# Designing a nanobody against endoribonuclease YbeY

A phenylalanine on a strand is the most distinctive residue of this site on YbeY, an endoribonuclease from Clostridium tetani. It is large, aromatic and greasy, yet acidic residues lie close by, so a binder has to serve both characters at once. The binder here is a nanobody, a single antibody domain that reaches its target mainly through three loops, CDR1, CDR2 and CDR3.

Everything reported here is computed, poses and outcomes alike: each verdict rests on the interface score of a structure prediction model, not on a laboratory assay. Whether any of these designs really binds is unknown.

Target sequence: MIYIDNRQNKIKAQEDLDKLINEIIDYALKKEEVDIGYEISVIYVDNEIIKEINNDTRGINKETDVLSFPMLEYPKGRVFSESYREYSFGVEYLNEGNLVLGDIVLSLEKALEQSKEYNHSFLREVCYLVVHSVLHLLGYDHIDEEEKVIMRKKEEEILESFNISRG

Starting nanobody sequence: QVQLVESGGGLVQPGGSLRLSCAASRSLGYLYRVGWYRQAPGKERESVASHIGELRERYADSVKGRFTISRDNAKNTVYLQMNSLKPEDTAVYYCTTQKYGSLEISWGQGTQVTVSS

Predicted starting complex, target first:
């Protein structure tokens, strides 16, 4: 179950954006072996709102493009398929039977700015940021070079399946 | 660990209203999802309402339009306003917090709500 909520009015969302985000998240989760019913929220904000959240959560009083809030804890170097395959979640981790994987806060304003900077479409930028964020919800990170290569490869595989490539 | 204390439960007639309060031992902010769960006799615990990182609310279909979750960060308090109560709403109601990136869930002791004619 994917919930999309718009909390900004600076960017008029394109008609197919929510549908594409739903499809690419579901594809990414299936590819990463999430076999349980799940819940993810994607919240569209502007630069002002995401700056406030970034300051509150990370102590950084600056805008960013996306913030990812994984609900689950991952052992160092492990992802969802390695840590929670065959794990039995109690009902307290479920919302109507769905495992809460986490929440994604996305500045559509920053995504538009970055799409212009990188000279590619707004939809392409949003999809990249969403895929990047979903991998973080599943325990991927890019602290070291090996992790960075693995995560980058996964992002590209998913985006290519939707005919979306990084410019 | 966050400590949570619920209050405001009781006996009410069908169609009535109650307001549950949940005092938290610390400020919750954007790093916490807060929520209300309930457990009716002989049933599993179920989510009733949640407040996602101060940004949005979510409700179970059975309570949508009748219940409202809110929070007052200045008082470190979470509320559940329950209107148009039905006998099916009879349960122990639990306040919860969940910090992102942790399996730790904090629970209150629960407060009994009984809807009976």
């Amino acid at each position: 179950m994917i919930y999309i909520d718009n909390r900004q009015n600076k960017i008029k969302a394109q008609e197919d954006l929510d549908k594409l985000i739903n499809e690419i998240i579901d594809y990414a989760l299936k590819k990463e072996e999430v076999d349980i019913g799940y819940e993810i929220s994607v919240i569209y904000v502007d630069n002002e709102i995401i700056k406030e959240i970034n300051n509150d959560t990370r102590g950084i009083n600056k805008e960013t493009d996306v913030l990812s809030f994984p609900m689950l804890e991952y052992p160092k170097g492990r992802v969802f398929s390695e840590s929670y395959r065959e794990y039995s979640f109690g009902v307290e981790y479920l919302n109507e039977g769905n495992l809460v994987l986490g929440d994604i806060v996305l500045s559509l304003e920053k995504a538009l700015e970055q799409s212009k900077e990188y000279n590619h479409s707004f939809l392409r930028e949003v999809c990249y940021l969403v895929v990047h964020s979903v991998l973080h919800l599943l325990g991927y990170d890019h602290i070291d070079e090996e992790e960075k290569v693995i995560m980058r490869k996964k992002e590209e595989e998913i985006l290519e399946s939707f005919n979306i490539s990084r410019g | 660990q966050v400590q949570l204390v619920e209050s405001g439960g009781g006996l009410v007639q069908p169609g009535g209203s109650l307001r549950l309060s949940c005092a938290a031992s610390r400020s919750l902010g954007y790093l916490y999802r807060v929520g209300w769960y309930r457990q009716a006799p002989g049933k599993e615990r179920e989510s009733v309402a949640s407040h996602i990182g101060e940004l949005r609310e979510r409700y179970a279909d059975s309570v949508k339009g009748r219940f409202t979750i809110s929070r007052d960060n200045a008082k470190n308090t979470v509320y559940l306003q329950m209107n148009s109560l039905k006998p099916e709403d009879t349960a122990v109601y639990y306040c919860t917090t969940q910090k992102y990136g942790s399996l730790e869930i904090s629970w209150g002791q629960g407060t009994q709500v009984t809807v009976s004619s």

Residues are numbered sequentially along each chain, not by an antibody scheme. The phenylalanine is the target's Phe69. Around it lie the target's Ile43 and Asp103 on neighboring strands, Ile53 and Asp56 on a helix, and Met71 on a loop. In the starting model, the binder's Tyr100 rests against Phe69, Met71 and Asp103, while its Arg33 forms a salt bridge with the target's Glu39. Each variant below is compared with the template, the best design so far.

## CDR2 and CDR1 over the strands

The first variant combines two CDR2 replacements, Gly53Leu and Arg56Val, and it ranks better than the starting design. Gly53 has no steady contact, whereas Leu53 covers the target's Phe69. Arg56 lies along Tyr3, Asp5 and Ile43 without a salt bridge, and Val56 keeps the last two. A likely reason is that two greasy side chains suit Phe69 and Ile43, though the pair does not show which matters more. The pose also shifts, bringing the binder's Tyr32 onto Phe69 and Asp103 while Tyr30 and Leu31 lose contacts with the helix side. This variant becomes the template.

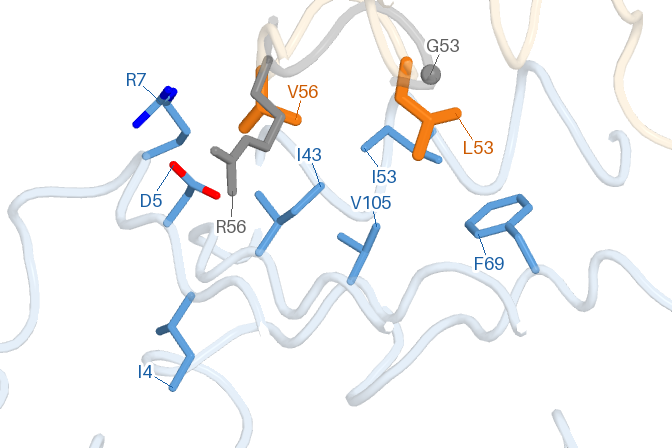
Close-up of Arg56Val and Gly53Leu, with the old side chains in gray, the new ones in orange and target residues including Asp5, Ile43 and Phe69 in blue. In every panel, a dashed line is a polar contact in that particular model; the text follows the consensus of the predictions, so the two can differ.

The next variant carries Tyr32Arg in CDR1 and Tyr100Phe in CDR3. It scores below the template, which stays in place. Tyr32 hydrogen-bonds to Asp103 and to the backbone of Phe69; Arg32 instead forms salt bridges with the target's Glu39 and Asp103. Phe100 still meets Phe69 but has no hydroxyl. The binder settles in a different pose, so the new charge pairs may not repay what the old arrangement offered, and the two replacements cannot be judged separately.

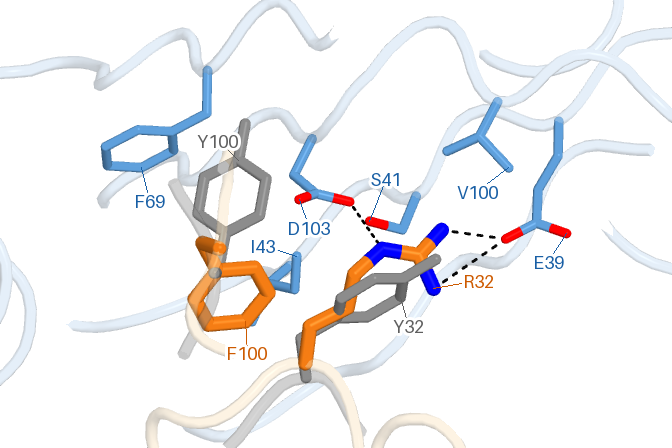
Close-up of Tyr32Arg and Tyr100Phe, the old binder laid onto the new pose, with target residues including Glu39, Phe69 and Asp103.

Ile52Leu and Arg58Asp, both in CDR2, come together in a variant that ranks far worse, and the template is kept. Before the change, Ile52 touches the target's Asp103, and the binder's Arg58 lies on Tyr3, bridges to Asp5 and hydrogen-bonds to Ser41. Afterward, the model offers no reliable placement for either new side chain. Asp58 would bring negative charge toward an acidic patch, which probably hurts, but the pairing leaves the share of Leu52 open.

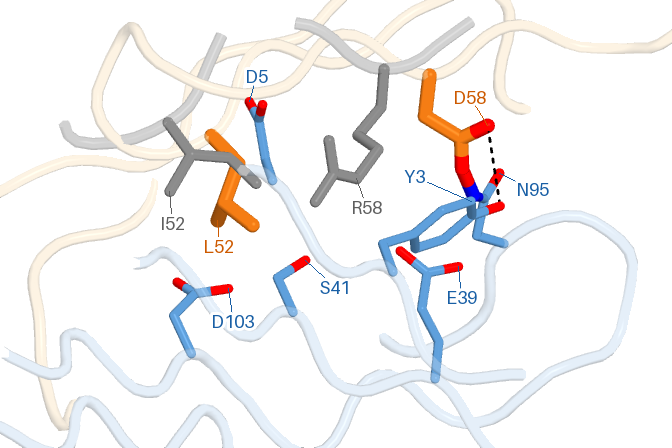
Close-up of Arg58Asp and Ile52Leu, with target residues including Tyr3, Asp5, Ser41 and Asp103.

With Val56Tyr alone, predicted binding is greatly diminished, and the template does not change. Both Val56 and Tyr56 touch the target's Asp5 and Ile43, so the direct contacts look alike. Elsewhere, the binder's Ile52 loses Asp103. The larger tyrosine may crowd its neighbors here, although the contacts do not account for the size of the drop.

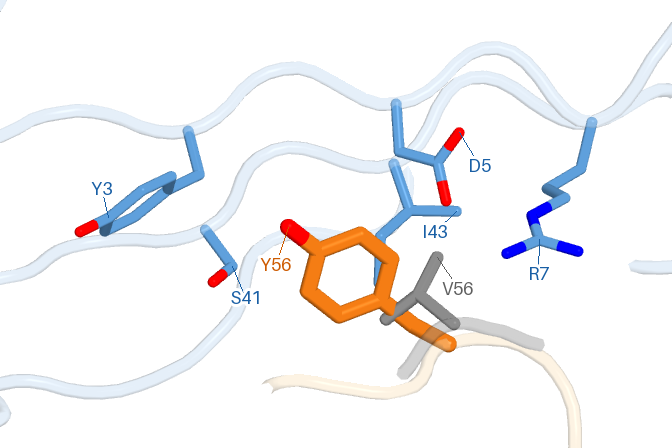
Close-up of Val56Tyr, with target residues including Asp5, Arg7 and Ile43.

## CDR3 at the phenylalanine

Tyr100Met is computed to be about neutral, and the template stays. In the template, Tyr100 lies against the target's Thr57, Arg58 and Phe69; Met100 keeps Phe69 and adds Met71. The binder's Tyr32 gives up its contacts with Phe69 and Asp103, while Tyr30 regains Ile53 and Leu31 regains Thr57. A flexible, greasy side chain apparently serves about as well beside Phe69, with losses and gains roughly in balance.

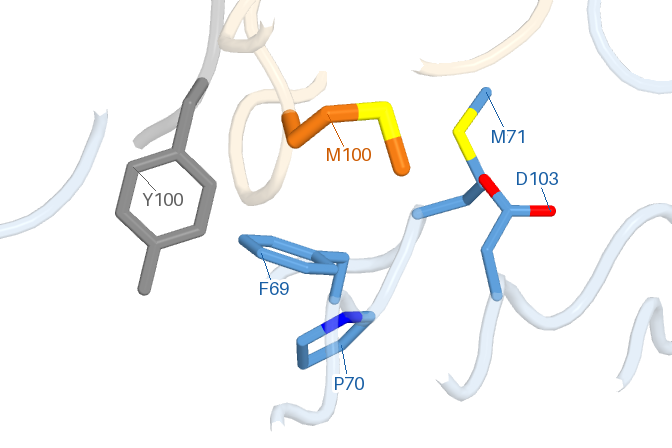
Close-up of Tyr100Met, the old binder laid onto the new pose, with target residues Phe69, Pro70, Met71 and Asp103.

Leu55Trp in CDR2 and Tyr100Gln in CDR3 form a variant that is expected to reduce affinity, so the template is unchanged. Leu55 covers the target's Ile43 and Ile53, and its backbone hydrogen-bonds to Arg7. Trp55 keeps that bond and Ile43, reaches Arg7 with its side chain, and loses Ile53. Gln100 retains only Phe69. The polar glutamine is perhaps a poorer partner for an aromatic ring, but the bulk of Trp55 could equally be at fault.

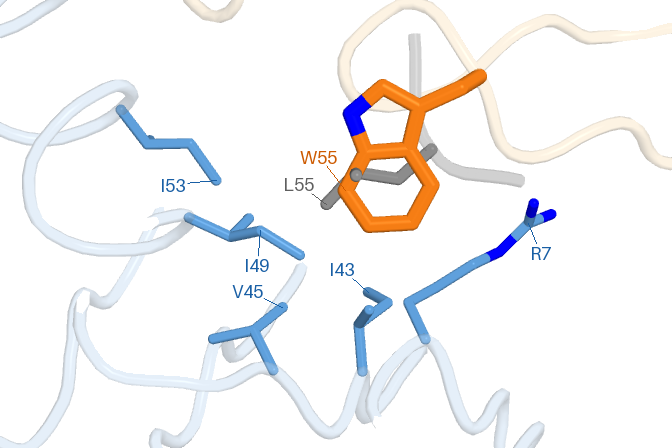
Close-up of Leu55Trp, with target residues including Arg7, Ile43 and Ile53.

Gln98Leu and Tyr100Ile, both in CDR3, together leave the ranking about where it was; the template remains. Gln98 only grazes the target's Met71, while Leu98 rests on it more firmly. Ile100 holds Phe69 but gives up Thr57 and the target's Arg58. The binder's Tyr32 also loses its hydrogen bonds, and its Arg33 regains a salt bridge with Glu39. Greasy contact with Met71 and Phe69 may offset the polar losses, as far as a joint change can show.

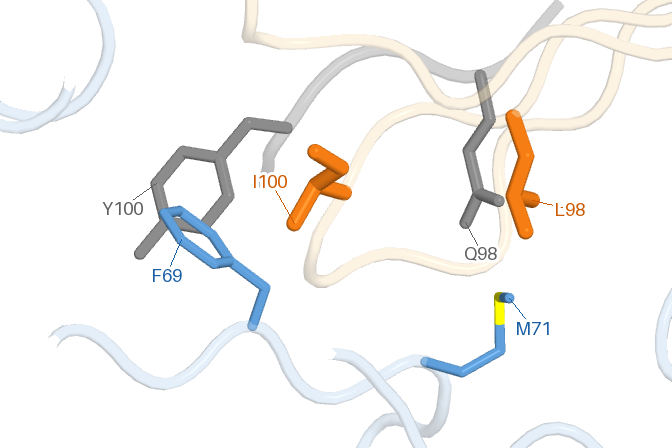
Close-up of Tyr100Ile and Gln98Leu, the old binder laid onto the new pose, with target residues Phe69 and Met71.

## Charge, grease and the helix side

Arg58Lys, in CDR2, scores far below the template, which is retained. Lys58 keeps the positive charge, the contact with the target's Tyr3 and the hydrogen bond to Ser41, but its salt bridge moves from Asp5 to Glu39. Arginine can spread hydrogen bonds over more directions than lysine, which may matter among these polar partners. Even so, the listed contacts do not fully explain so large a loss.

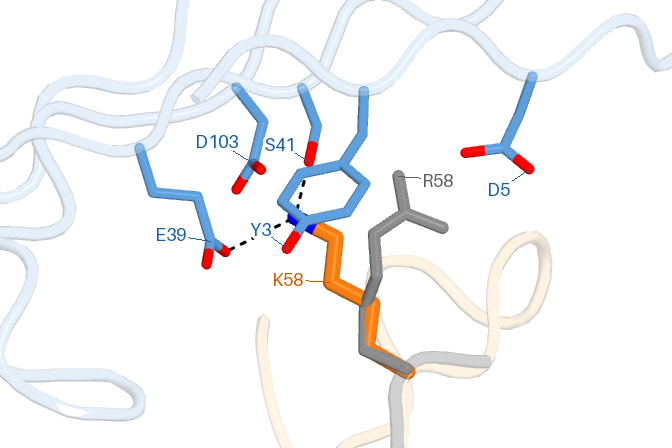
Close-up of Arg58Lys, with target residues including Tyr3, Asp5, Glu39 and Ser41.

Leu53Asp is computed to be strongly unfavorable, and the template stands. Leu53 covers the target's Phe69, whereas Asp53 has no dependable position in the model. A charged side chain is a poor match for an aromatic surface, and Asp103 nearby adds negative charge of its own, so the loss is chemically plausible.

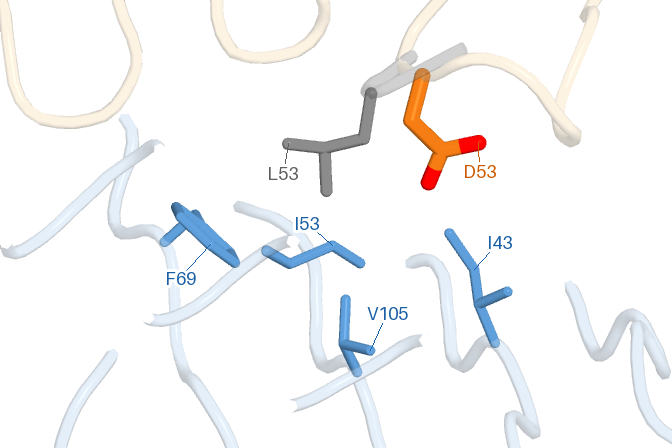
Close-up of Leu53Asp, the variant laid onto the earlier design's pose, with target residues Ile43, Ile53, Phe69 and Val105.

Tyr30Gln, in CDR1, ranks level with the template, which is not replaced. Tyr30 rests against the target's Asp56; Gln30 makes no steady contact, and the binder's Tyr100 also loses the target's Arg58. That so little changes suggests the Asp56 contact contributes little in this pose.

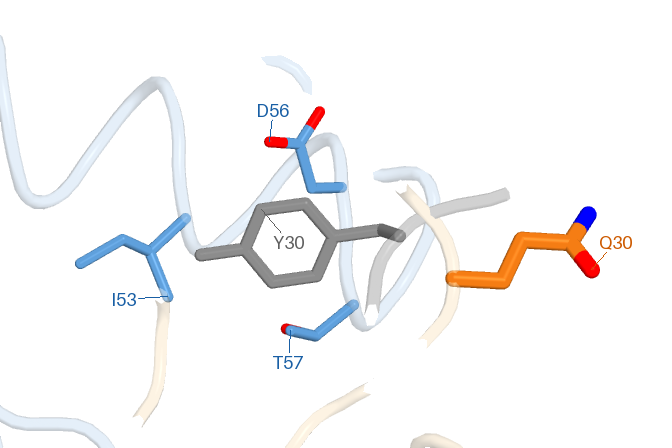
Close-up of Tyr30Gln, with target residues Ile53, Asp56 and Thr57.

Leu53Phe in CDR2 and Tyr100Glu in CDR3 make a variant that ranks worse, leaving the template as it is. Phe53 spreads over the target's Ile43, Ile53, Phe69, Asp103 and Val105, far more than Leu53 touches. Glu100 still meets Phe69 but sits near Asp103, a like charge. That repulsion may outweigh the wider greasy contact, though Phe53 is not tested alone.

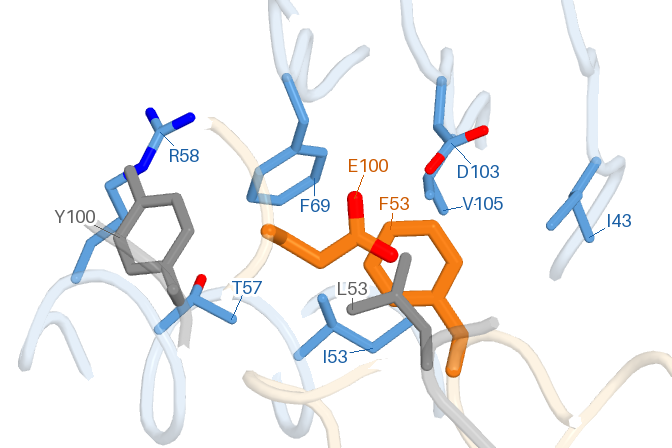
Close-up of Leu53Phe and Tyr100Glu, with target residues including Ile43, Ile53, Phe69 and Asp103.

Val56Asn accompanies Tyr100Glu in another variant, and predicted binding falls sharply; the template holds. Asn56 keeps the target's Asp5 and Ile43 in reach and adds hydrogen bonds to Asp5 and Arg7. Glu100 again lies near Asp103, which is probably unfavorable. The added hydrogen bonds do not rescue the pair, and the contribution of Asn56 stays unresolved.

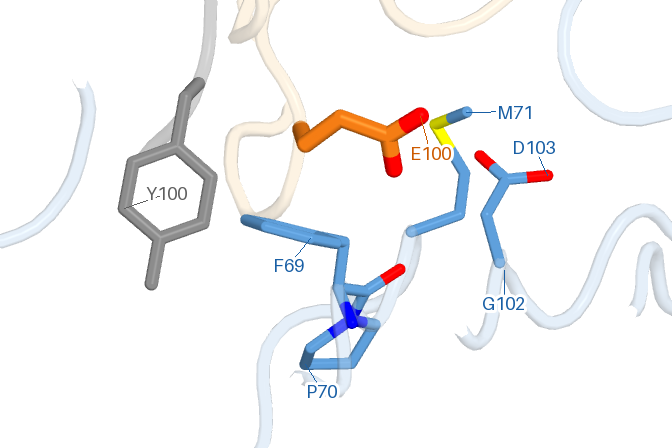
Close-up of Tyr100Glu, the old binder laid onto the new pose, with target residues including Phe69, Met71 and Asp103.

## The CDR3 tip and the loop edges

Ser102Pro, in CDR3, scores far above the template and replaces it. Ser102 has no steady contact, and Pro102 merely grazes the target's Glu73. Larger changes occur elsewhere: the binder's Tyr30 gains a hydrogen bond to Glu52 and contact with Ile53, Leu31 regains Thr57, and Tyr32 leaves Phe69 and Asp103. Because proline restricts the backbone, it may hold the loop in a suitable shape; its own contact is too slight to explain the gain.

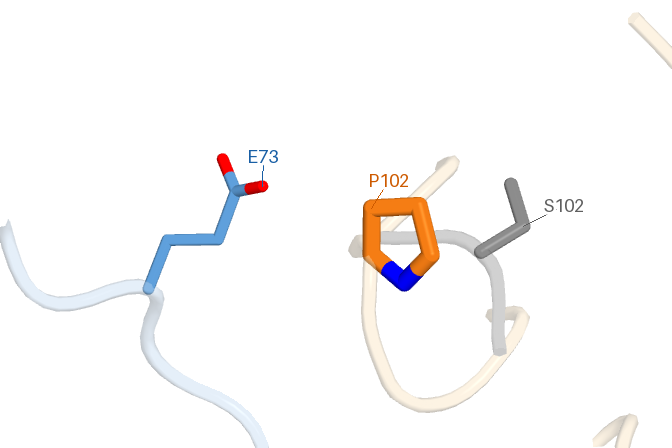
Close-up of Ser102Pro, with the target's Glu73.

Leu31Ser, in CDR1, makes no real difference to the ranking, so the template with Pro102 is kept. Leu31 rests against the target's Thr57, while the smaller Ser31 makes only faint contact with Asp56 and Thr57. The greasy contact at this edge seems to be worth little.

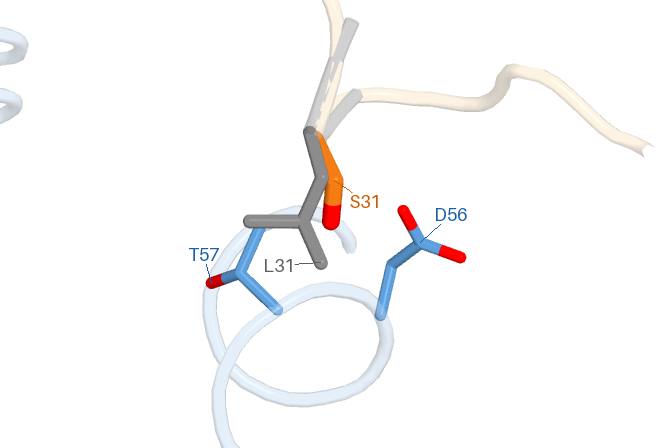
Close-up of Leu31Ser, with target residues Asp56 and Thr57.

Leu55Glu, in CDR2, is predicted to diminish binding severely, and the template is unchanged. The backbone hydrogen bond to the target's Arg7 survives, but Glu55 no longer covers Ile43, and the binder's Trp107 loses Glu92. Placing a charge where a greasy side chain met Ile43 is the likely cost.

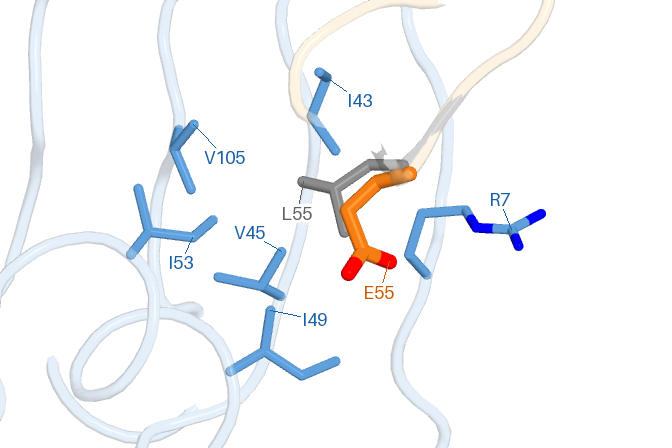
Close-up of Leu55Glu, with target residues including Arg7, Ile43 and Ile53.

Leu31Ser returns alongside Tyr100Lys, and the pair ranks worse than the template, which stays. Ser31 now hydrogen-bonds through its backbone to the target's Asp56. In this template, Tyr100 touches Phe69 and hydrogen-bonds to Asp103; Lys100 keeps Phe69, bonds to its backbone and loses Asp103. Since Leu31Ser alone is neutral in the same template, the loss points toward Lys100, perhaps because it gives up an aromatic ring, or toward the combination.

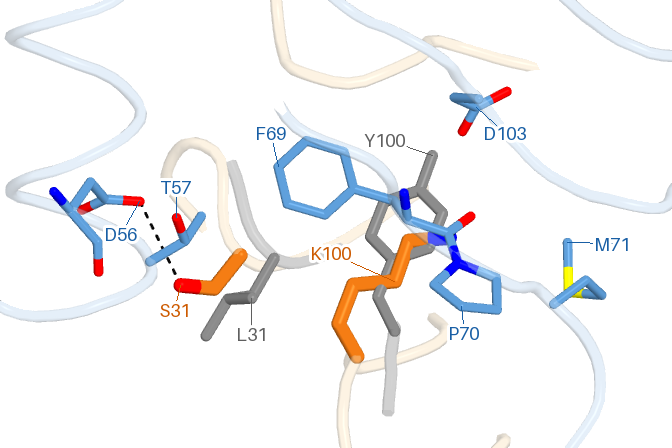
Close-up of Tyr100Lys and Leu31Ser, with target residues including Asp56, Phe69 and Asp103.

Gln98His, in CDR3, is expected to enhance affinity and becomes the new template. Both Gln98 and His98 touch the target's Met71 and hydrogen-bond to the backbone of Glu92. The listed difference is that the binder's Arg33 now also reaches Met71. The aromatic ring of histidine may suit Met71 somewhat better, but the contacts explain the gain only in part.

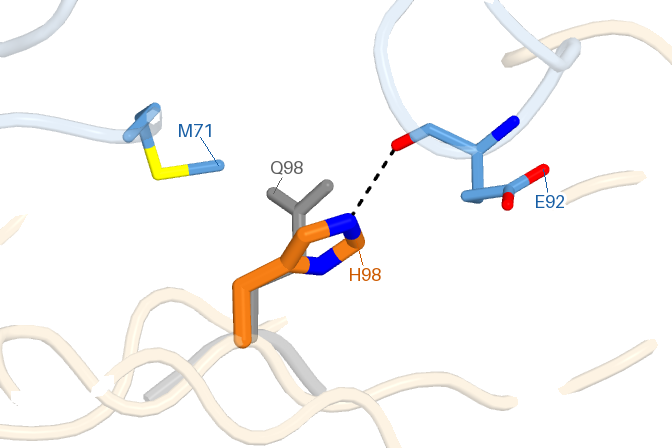
Close-up of Gln98His, with target residues Met71 and Glu92.

This last template is the best design overall. It differs from the starting nanobody by Gly53Leu, Arg56Val, Gln98His and Ser102Pro, and it ranks far better.

Final nanobody sequence: QVQLVESGGGLVQPGGSLRLSCAASRSLGYLYRVGWYRQAPGKERESVASHILELVERYADSVKGRFTISRDNAKNTVYLQMNSLKPEDTAVYYCTTHKYGPLEISWGQGTQVTVSS

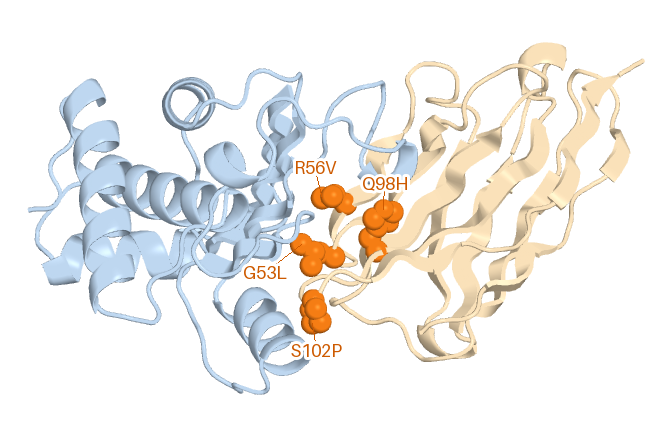
The whole final complex, with the target in pale blue, the binder in pale orange and the side chains that differ from the start as orange spheres.

## What this target wants from a binder

The predictions favor a greasy CDR2 surface with one well-placed arginine. At binder position 53, leucine over the target's Phe69 is preferred and aspartate is to be avoided; phenylalanine is unresolved. Position 55 wants leucine against Ile43, not glutamate, and tryptophan remains in doubt because it is tried only with another change. Position 56 favors compact valine over tyrosine, while asparagine is untested alone. At position 58, arginine serves the polar group of Tyr3, Asp5 and Ser41, and even lysine falls well short.

In CDR3, position 100 calls for a side chain that covers Phe69. Tyrosine and methionine score alike, and isoleucine appears tolerable in a pair. Glutamate, lysine and glutamine occur only in losing pairs, so caution is advised, most of all with an acid near Asp103. Proline at 102 and histidine at 98 are favored, although their direct contacts explain little of the benefit.

The CDR1 edge is more forgiving: glutamine at 30 and serine at 31 are each neutral alone, though the glutamine is tried only before Pro102 gives Tyr30 its bond to Glu52. Contact count is a poor guide on this target. Matching grease to Phe69 and Ile43, and positive charge to the acidic patch, is what the predictions favor.